User: I have two sequences to work from. The target is the Inhibitor I9 domain-containing protein from Longimicrobium, possibly one domain of it: MADPGTPSYIVVFVDGTAPDAVVDALAAEHGFTPKHVFRNALQGFAAELAPEALDAVRRHPAVKYVEHDAPARVMGE
The binder is a nanobody, and this is its starting sequence: QVQLQESGGGLVQAGGSLRLSCAVSGITVSLYIMYWYRQAPGKQRELVAIILRRGYTSYADSAKGRFTISRDNTKNTVYLQMDNLKPEDTAVYYCNASNESASYWGQGTQVTVSS

Predicted structure:
């Protein structure tokens, strides 16, 4: 069971993006920790993003689009 | 009610292949992000493959080039084709359907790869 959750997102980069460099820069600037970095087939990352971070990610030129994922389900609800 | 039911696991020799199926009822798979995870004894559960709503796919480094996730919307089923299997692929494999409101898990299917 994952921790009780903040909204999670899958961020998809435009083709040809170097995902590690972009993820590292965004994470450092906006204060999140990536849960996964996608390097194979699609490039992108998964993370819980606060509203300000989500806004910044959506505006970044390397970001193609963002999918909303589920927050972690609280065990025993 | 929502059900995810994995099948297709079993015992296979190293170098062999298996196809896992995740048959889904109660939801439409194309409206969810679909994941395959695996968990070996004593290890953390790890992401193996993902297929996004739009059909984009990605894979863990350990699965790259050997595993393929796919989705059949007419059968409401997600697959994991596993080729060139190795003993380190031995684990319980789980499918997961997730969207902004909910996350649903299957019960898992055991894959055992012998040398």
């Amino acid at each position: 069971m994952a921790d009780p959750g903040t909204p999670s997102y899958i961020v998809v980069f435009v083709d040809g993006t170097a995902p590690d460099a972009v993820v590292d820069a965004l994470a450092a600037e906006h204060g999140f920790t990536p849960k996964h970095v996608f390097r194979n087939a699609l490039q992108g990352f998964a993370a819980e993003l606060a509203p300000e971070a989500l806004d910044a990610v959506r505006r970044h030129p390397a970001v193609k689009y963002v999918e909303h994922d589920a927050p972690a389900r609280v065990m025993g609800e | 009610q929502v059900q995810l039911q994995e099948s297709g696991g079993g015992l296979v020799q190293a170098g062999g292949s298996l196809r896992l199926s995740c048959a889904v009822s109660g939801i439409t798979v194309s409206l969810y992000i679909m994941y395959w995870y695996r968990q070996a004894p004593g290890k953390q559960r790890e992401l193996v493959a993902i297929i996004l709503r739009r059909g984009y796919t990605s894979y863990a480094d350990s699965a790259k080039g050997r595993f393929t996730i796919s989705r059949d919307n007419t059968k409401n089923t997600v697959y994991l084709q596993m080729d060139n299997l190795k003993p380190e692929d031995t684990a319980v494999y789980y499918c997961n359907a997730s969207n902004e409101s909910a996350s649903y898990w299957g019960q898992g299917t055991q894959v055992t790869v012998s040398s």
Where does the binder sit on the target?

Advisor: It covers one edge of a sheet and the loop beside it. The target's strands supply I10, V12, H36, F38, Y65, E67, H68, D69 and A70, and its loops supply R39, N40, A41, L42 and P71. So the site mixes greasy patches (I10, F38, L42), an acidic stretch (E67, D69) and a loop with exposed backbone (R39 to L42). Numbering simply runs along each chain.

In the binder, CDR2 does most of the work: L52 lies on I10, L42 and E67, and R53 forms a salt bridge with E67. From CDR1, I33 and Y35 meet D69. In CDR3, N99 pairs backbone to backbone with A70, and E100 rests on H68. Structures and binding outcomes here are all computed, not measured; plausible as they are, they remain predictions.

User: The first step makes three swaps in CDR2: R to N at position 54, Y to D at position 56 and S to E at position 58. Is this variant a weaker or stronger partner for the target?

Advisor: In the starting design, R54 packs against the target's Y65. Y56 lies on L42 and Y65 and hydrogen-bonds to K64. S58 touches F38 and L42, and its side chain bonds to the backbone of N40.

Stronger, it appears from the prediction, so all three swaps enter the working design. N54 and D56 each hydrogen-bond to Y65, and D56 stays on L42. E58 packs on F38, N40 and L42, while its side chain bonds to the backbone of R39 through L42. The backbone pairing between T57 and L42 is lost. Longer reach and more polarity at 58 probably suit that exposed loop backbone, but the three swaps come together and none earns the credit alone.

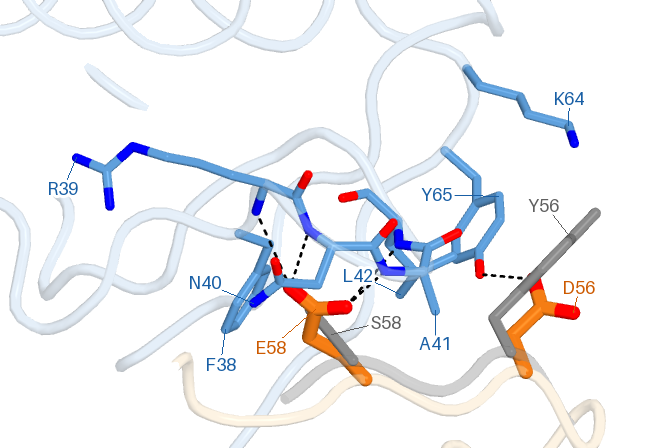
S58E and Y56D beside the target's F38, R39, N40, A41, L42, K64 and Y65, with the old side chains gray, the new ones orange and the target's residues blue. Here and below, any dashes link polar atoms that lie close in one sampled model; the text goes by what most predictions agree on, which may be fewer bonds.

User: Next, T to W at position 57. Is it likely to make the binder stickier toward the target?

Advisor: T57 only grazes the target's A41 and L42.

Yes, likely stickier, and W57 joins the working design. The tryptophan packs on A41. Nearby, D61 gains a salt bridge with R39 and Y59 now packs on N40, though K64 of the binder lets go of N40. The likely reason is size: a broad aromatic side chain covers surface that threonine leaves bare.

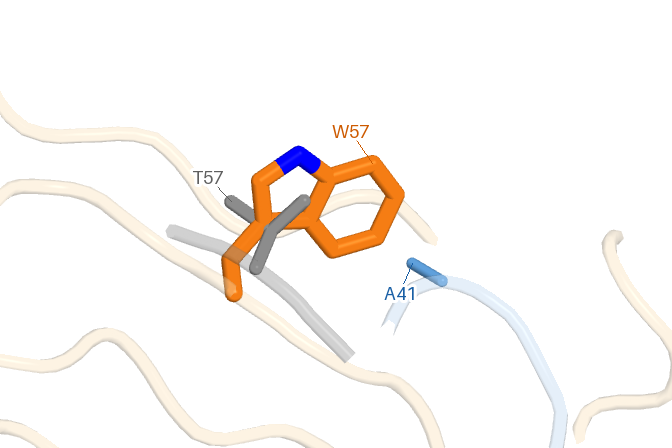
T57W beside the target's A41.

User: Now three swaps at once: I to L at position 50, E to L at position 100 and A to P at position 102. What happens to binding of the target when the binder carries them?

Advisor: I50 packs on the target's I10 and F38, E100 rests on H68, and A102 makes only slight contact with A70.

Binding probably deteriorates badly, so the working design stays as it was. The model doesn't settle on a placement that can be trusted, so there are no new contacts to interpret. Proline's rigidity in CDR3 is one possible cause, but nothing here separates it from the two leucines.

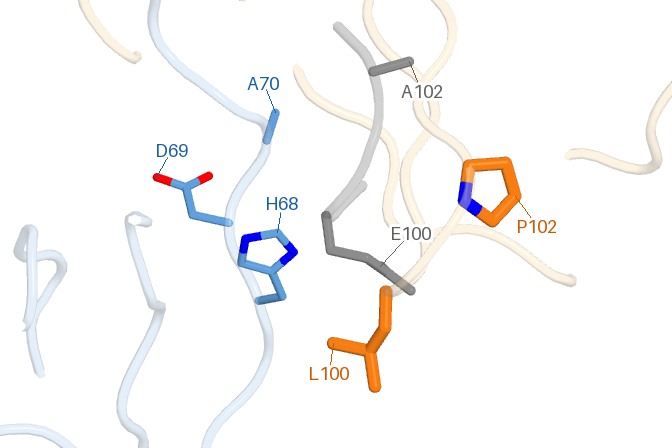
E100L and A102P beside the target's H68, D69 and A70.

User: On that same working design, take Y to Q at position 35 with S to I at position 101. Weaker or stronger partner?

Advisor: Y35 both packs on the target's D69 and hydrogen-bonds to it. S101 has no lasting contact.

Weaker, it appears from the prediction, and neither swap is kept. Q35 holds nothing steadily, and I101 merely brushes R73. Losing the tyrosine's grip on D69 is the likelier cause, since S101 had little to lose, but the pair isn't separated.

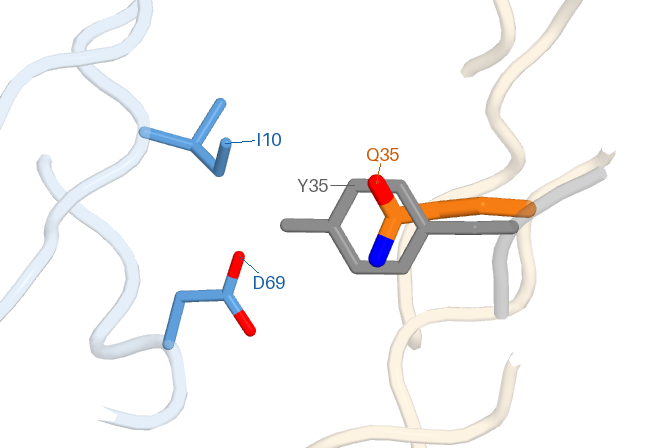
Y35Q beside the target's I10 and D69.

User: And D to P at position 56 together with E to R at position 58? Is that likely to make the binder stickier?

Advisor: D56 packs on the target's L42 and hydrogen-bonds to Y65. E58 packs on F38, N40 and L42, and its side chain bonds to N40 and to the backbone of R39, N40 and A41.

No, likely far less sticky, and the working design is unchanged. No reliable pose emerges, so the new contacts are unknown. Proline can't offer aspartate's side-chain hydrogen bond, and arginine brings positive charge close to R39; either could hurt, and this step can't say which does.

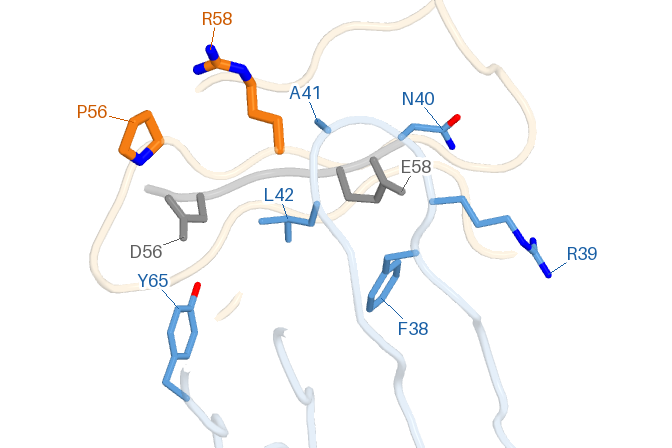
E58R and D56P, laid onto the earlier design's pose, beside the target's F38, R39, N40, A41, L42 and Y65.

User: Then a single swap, D to T at position 56. What happens to binding?

Advisor: D56 is the residue that packs on the target's L42 and hydrogen-bonds to Y65.

Binding probably deteriorates, and by a wide margin, so D56 stays. T56 still lies on L42, but its bond to Y65 is gone. Because this is a lone swap, the loss belongs to position 56. The missing hydrogen bond, perhaps along with the missing negative charge, is the likely reason.

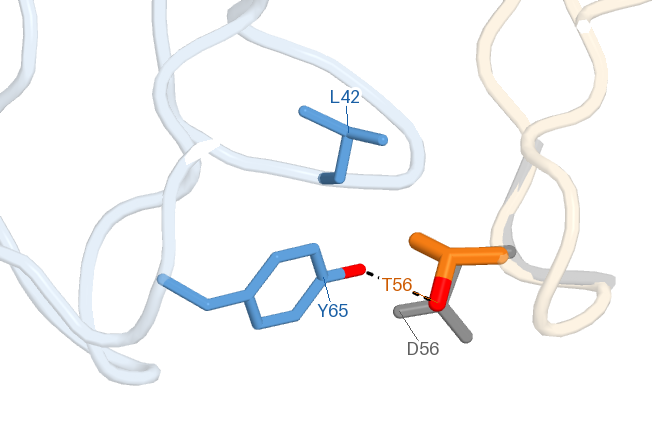
D56T beside the target's L42 and Y65.

User: What about E to L at position 58 by itself: a weaker or stronger partner?

Advisor: E58 combines packing on F38, N40 and L42 with side-chain hydrogen bonds to N40 and the loop backbone.

Weaker, it appears from the prediction, and E58 remains. L58 keeps the packing on F38 and L42 but makes none of the hydrogen bonds. Y59 shifts its packing from N40 to A41 and loses its backbone bond to N40. Small gains elsewhere, with I33 reaching I10 and L47 reaching F38, don't seem to compensate. Leucine is greasy enough for F38 and L42, but it probably leaves the loop's polar groups unsatisfied.

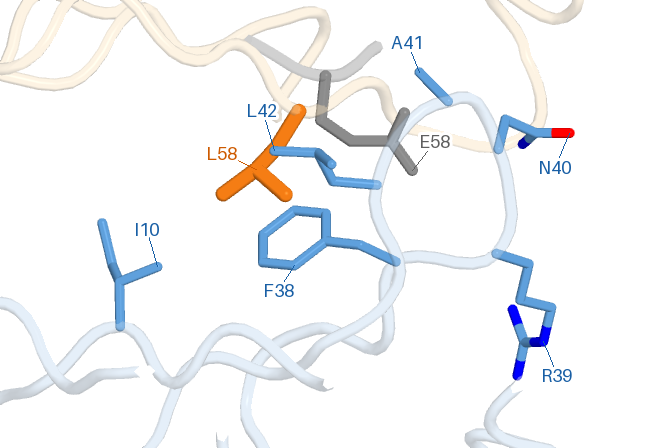
E58L beside the target's I10, F38, R39, N40, A41 and L42.

User: Moving to CDR3, S to N at position 98 with A to G at position 102. Is the binder likely to be stickier?

Advisor: S98 makes only light contact with the target's D69 and A70, and A102 does little more than graze A70.

Yes, likely stickier, and both swaps join the working design. N98 packs on D69 and A70 and hydrogen-bonds to D69. The backbone of N99 now pairs with D69 instead of A70, while G102 just skims P71. Asparagine's larger polar side chain plausibly accounts for the gain, though the glycine comes with it and its share is unknown.

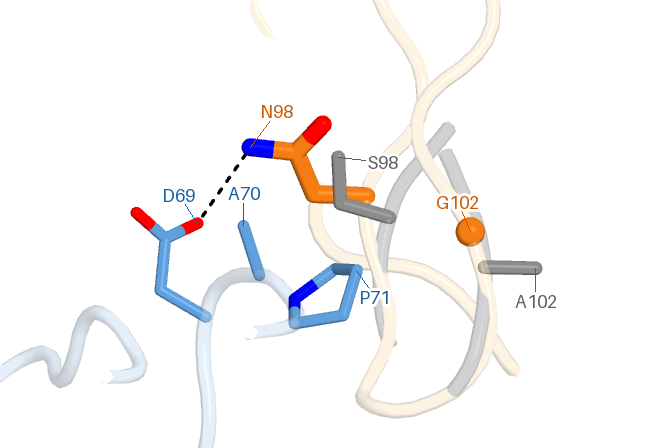
S98N and A102G beside the target's D69, A70 and P71.

User: Back to position 56, now D to H. What happens to binding?

Advisor: As before, D56 packs on the target's L42 and hydrogen-bonds to Y65.

Binding probably deteriorates, so D56 stays. Yet H56 makes both of those contacts too. Elsewhere, R53 no longer packs on E67 and N99 loses its backbone pairing with D69, while L31, Y32 and R53 pick up new contacts around A70 to A72. The contacts don't clearly explain the result; the loss of aspartate's negative charge is only a possibility.

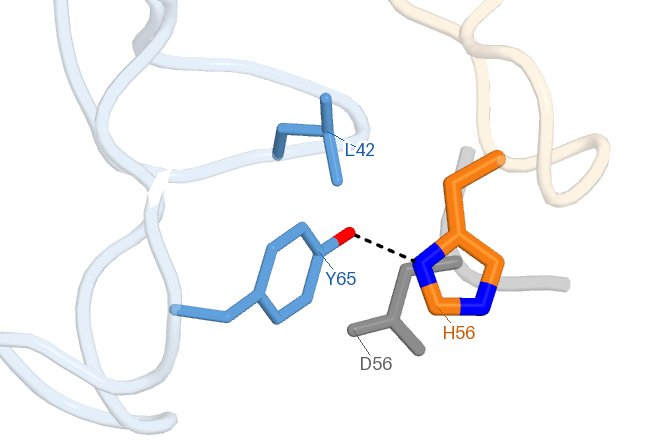
D56H beside the target's L42 and Y65.

User: E to T at position 58, then. Weaker or stronger?

Advisor: E58 still packs on F38, N40 and L42 and hydrogen-bonds to N40 and the backbone of N40, A41 and L42.

Weaker, it appears from the prediction, and the glutamate is retained. T58 touches F38 and L42 but forms no hydrogen bonds. D56 also loses its packing on L42, and N98 loses A70. Threonine is polar but short, so it probably can't reach what glutamate reaches.

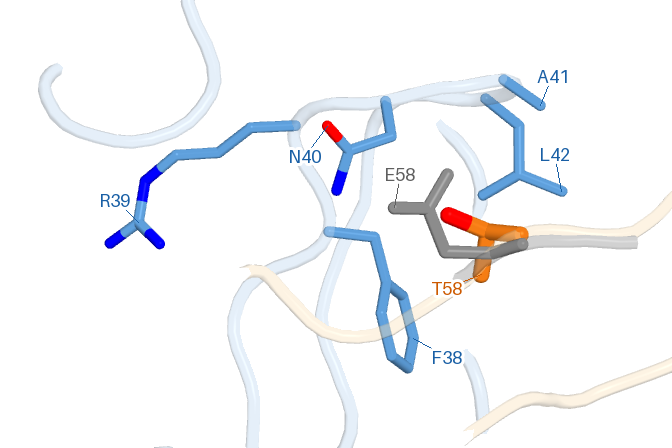
E58T beside the target's F38, R39, N40, A41 and L42.

User: N to R at position 98 puts a positive charge near D69. Is that likely to be stickier?

Advisor: N98 currently hydrogen-bonds to D69 and packs on D69 and A70.

No, likely less sticky, so N98 stays. R98 does form a salt bridge with D69 and packs on it, but it also sits close to the target's K35, a like charge. Its contact with A70 and the backbone pairing between N99 and D69 both disappear. Repulsion from K35 probably offsets some of the attraction to D69.

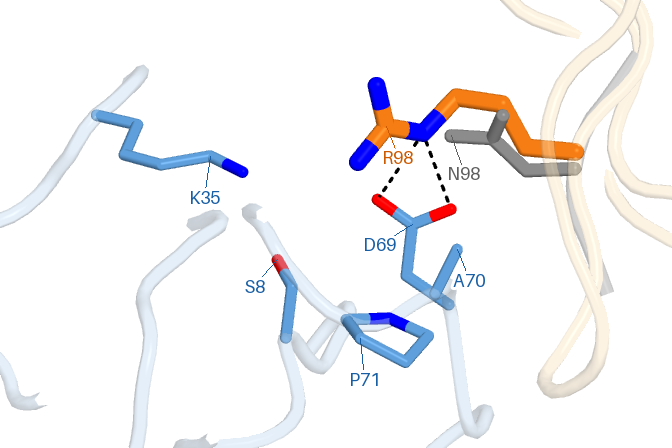
N98R beside the target's S8, K35, D69, A70 and P71.

User: Three swaps again: I to K at position 33, D to L at position 56 and Y to S at position 59. What happens to binding?

Advisor: I33 packs on the target's D69. D56 holds L42 and Y65, and Y59 packs on N40 and bonds to it through its backbone.

Binding probably deteriorates sharply, and none of the three is adopted. K33 looks busy: it packs on I10 and E67, forms salt bridges with E67 and D69, and bonds to the backbone of H68. But L56 keeps only L42, S59 touches nothing steadily, and the whole binder shifts. The losses at 56 and 59 probably outweigh the gains at 33, though the swaps can't be judged singly.

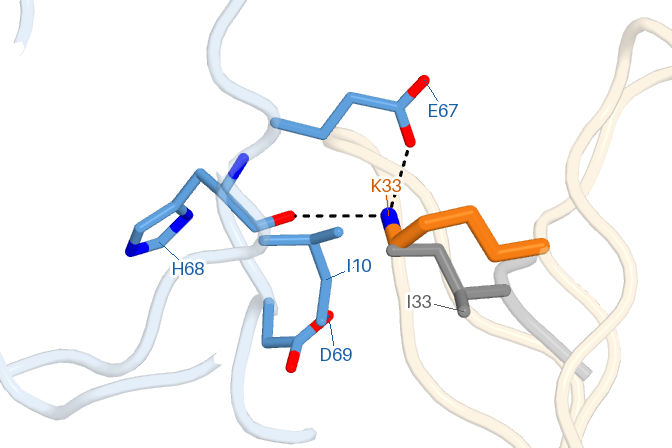
I33K beside the target's I10, E67, H68 and D69.

User: L to F at position 52 with R to P at position 53: weaker or stronger?

Advisor: L52 packs on the target's I10 and Y65. R53 forms a salt bridge with E67, packs on it, and bonds through its side chain to the backbone of H68.

Much weaker, it appears from the prediction, so L52 and R53 stay. The predicted complex is too uncertain to read contacts from. Proline carries no charge to pair with E67, which is a likely part of the problem, but the phenylalanine may contribute.

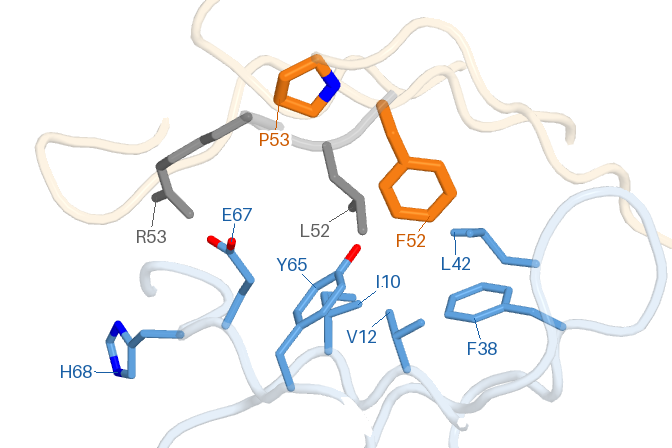
L52F and R53P beside the target's I10, V12, F38, L42, Y65, E67 and H68.

User: L to G at position 52 with E to S at position 58. Any stickier?

Advisor: L52 covers I10 and Y65, and E58 grips F38, N40, L42 and the loop backbone.

No, likely far less sticky, and the working design holds. G52 touches nothing steadily. S58 keeps F38 and N40, with hydrogen bonds to N40 and the backbone of R39, but loses L42 and the rest. R53 also gives up its packing on E67 and its bond to H68. Glycine has no side chain to cover I10, a probable cause, though the serine's share is unresolved.

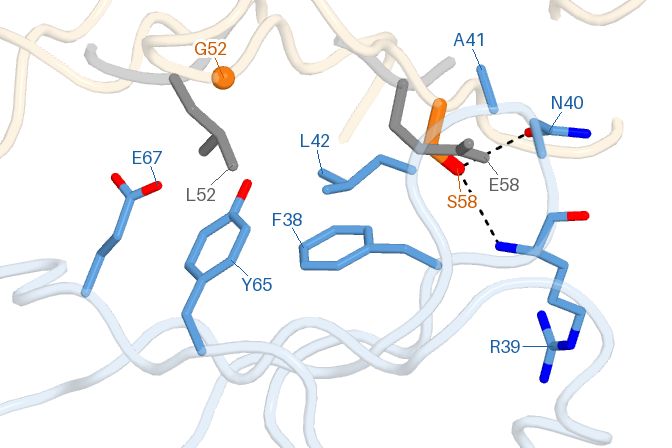
E58S and L52G beside the target's F38, R39, N40, A41, L42, Y65 and E67.

User: Now I to Q at position 33, alone. What happens to binding?

Advisor: I33 packs on the target's D69 and does little else.

Binding probably improves, and Q33 enters the working design. It packs on I10, hydrogen-bonds to E67 and bonds through its side chain to the backbone of H68. In exchange, I50 leaves F38, and R53 loses its packing on E67 and its bond to H68. A polar side chain probably suits this acidic, hydrogen-bonding edge better than isoleucine does.

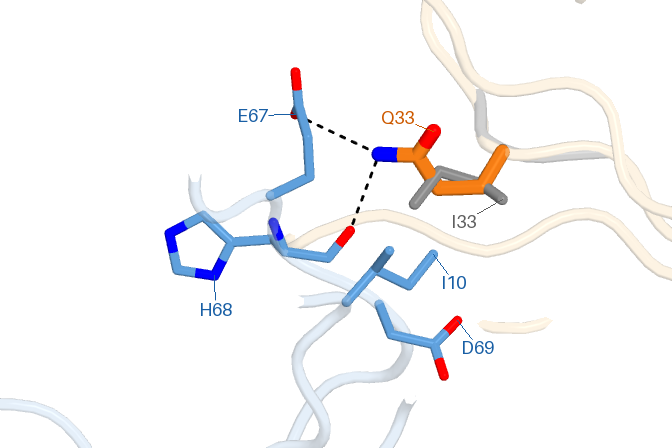
I33Q beside the target's I10, E67, H68 and D69.

User: Y to H at position 35 with E to A at position 100. Weaker or stronger?

Advisor: Y35 packs on D69 and hydrogen-bonds to it, and E100 packs on H68.

Much weaker, it appears from the prediction, and both swaps are dropped. H35 keeps the hydrogen bond but not the packing, while A100 still rests on H68. Y37 loses its contacts with H36, and N98 no longer packs on D69. Histidine's smaller ring may fill the space less well, but the two swaps aren't separated.

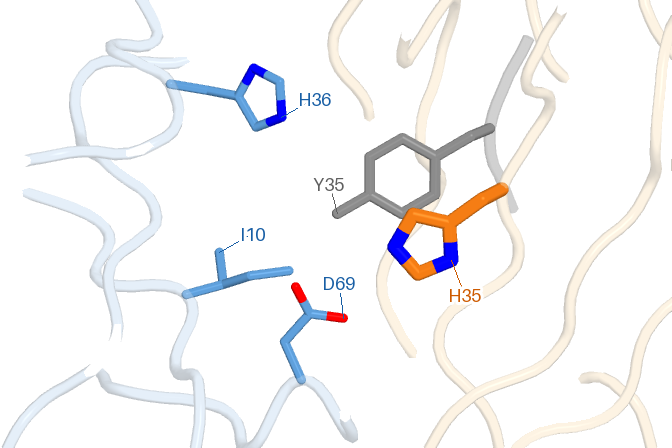
Y35H beside the target's I10, H36 and D69.

User: E to R at position 58 came up earlier alongside a proline. Taken alone on the present working design, is it likely to be stickier?

Advisor: E58 has its full set here: packing on F38, N40 and L42, and side-chain bonds to N40 and the backbone of R39 through L42.

No, likely far less sticky, so E58 stays. Again the model offers no dependable pose. This time the arginine alone is responsible, and its positive charge near R39 is a plausible reason.

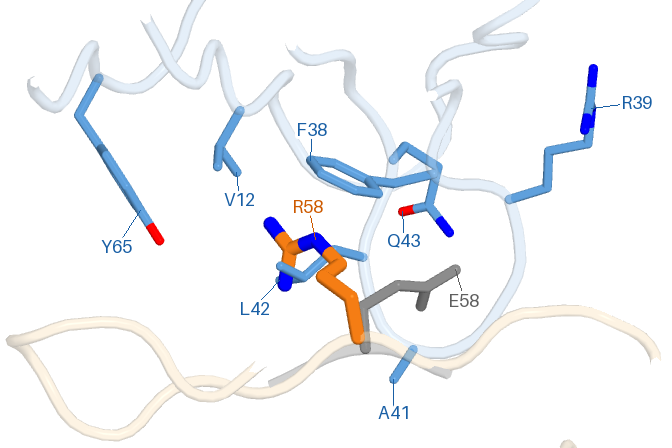
E58R, laid onto the earlier design's pose, beside the target's V12, F38, R39, A41, L42, Q43 and Y65.

User: That completes the steps. Which design is best overall?

Advisor: The one reached with I to Q at position 33, predicted to bind far better than the start. It carries Q33, N54, D56, W57, E58, N98 and G102: QVQLQESGGGLVQAGGSLRLSCAVSGITVSLYQMYWYRQAPGKQRELVAIILRNGDWEYADSAKGRFTISRDNTKNTVYLQMDNLKPEDTAVYYCNANNESGSYWGQGTQVTVSS

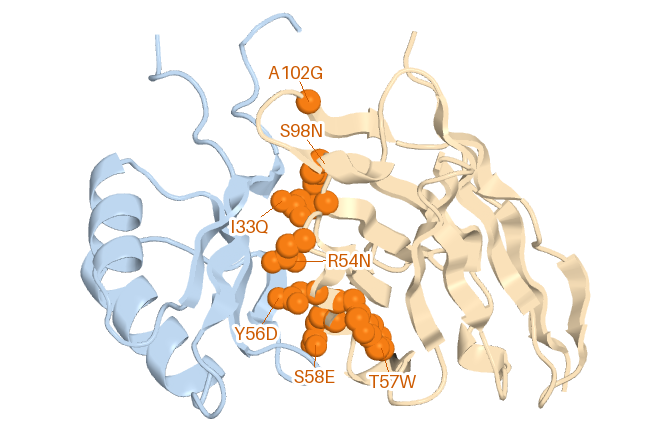
The whole final complex, with the target pale blue, the binder pale orange and the side chains that differ from the start shown as orange spheres.

User: So what does this target want from a binder?

Advisor: Above all, the predictions favor a glutamate at 58, long enough to hydrogen-bond along the R39 to L42 loop while packing on F38 and L42. Leucine and threonine keep the packing but lose the bonds, and arginine fares far worse.

At 56 they favor aspartate, on L42 and bonded to Y65. Threonine and histidine both lose ground, though histidine's contacts don't show why. Asparagine at 54 also bonds to Y65, but it was never tested alone. At 57, a broad tryptophan over A41 helps.

Along the acidic edge, glutamine at 33 suits I10, E67 and the backbone of H68. Tyrosine at 35 seems worth keeping for D69, and asparagine at 98 is favored over arginine there, which comes too near K35. L52 on I10 and Y65, and R53 paired with E67, also look valuable, but their replacements were only tried in combination.

What to avoid, then, is positive charge at 58, side chains at 58 that can't bond to the loop, and the loss of aspartate at 56. Proline in CDR2 or CDR3 is a caution rather than a rule, since it always came with other swaps. And a new salt bridge is no guarantee: R98 gains one and is still predicted to bind less well.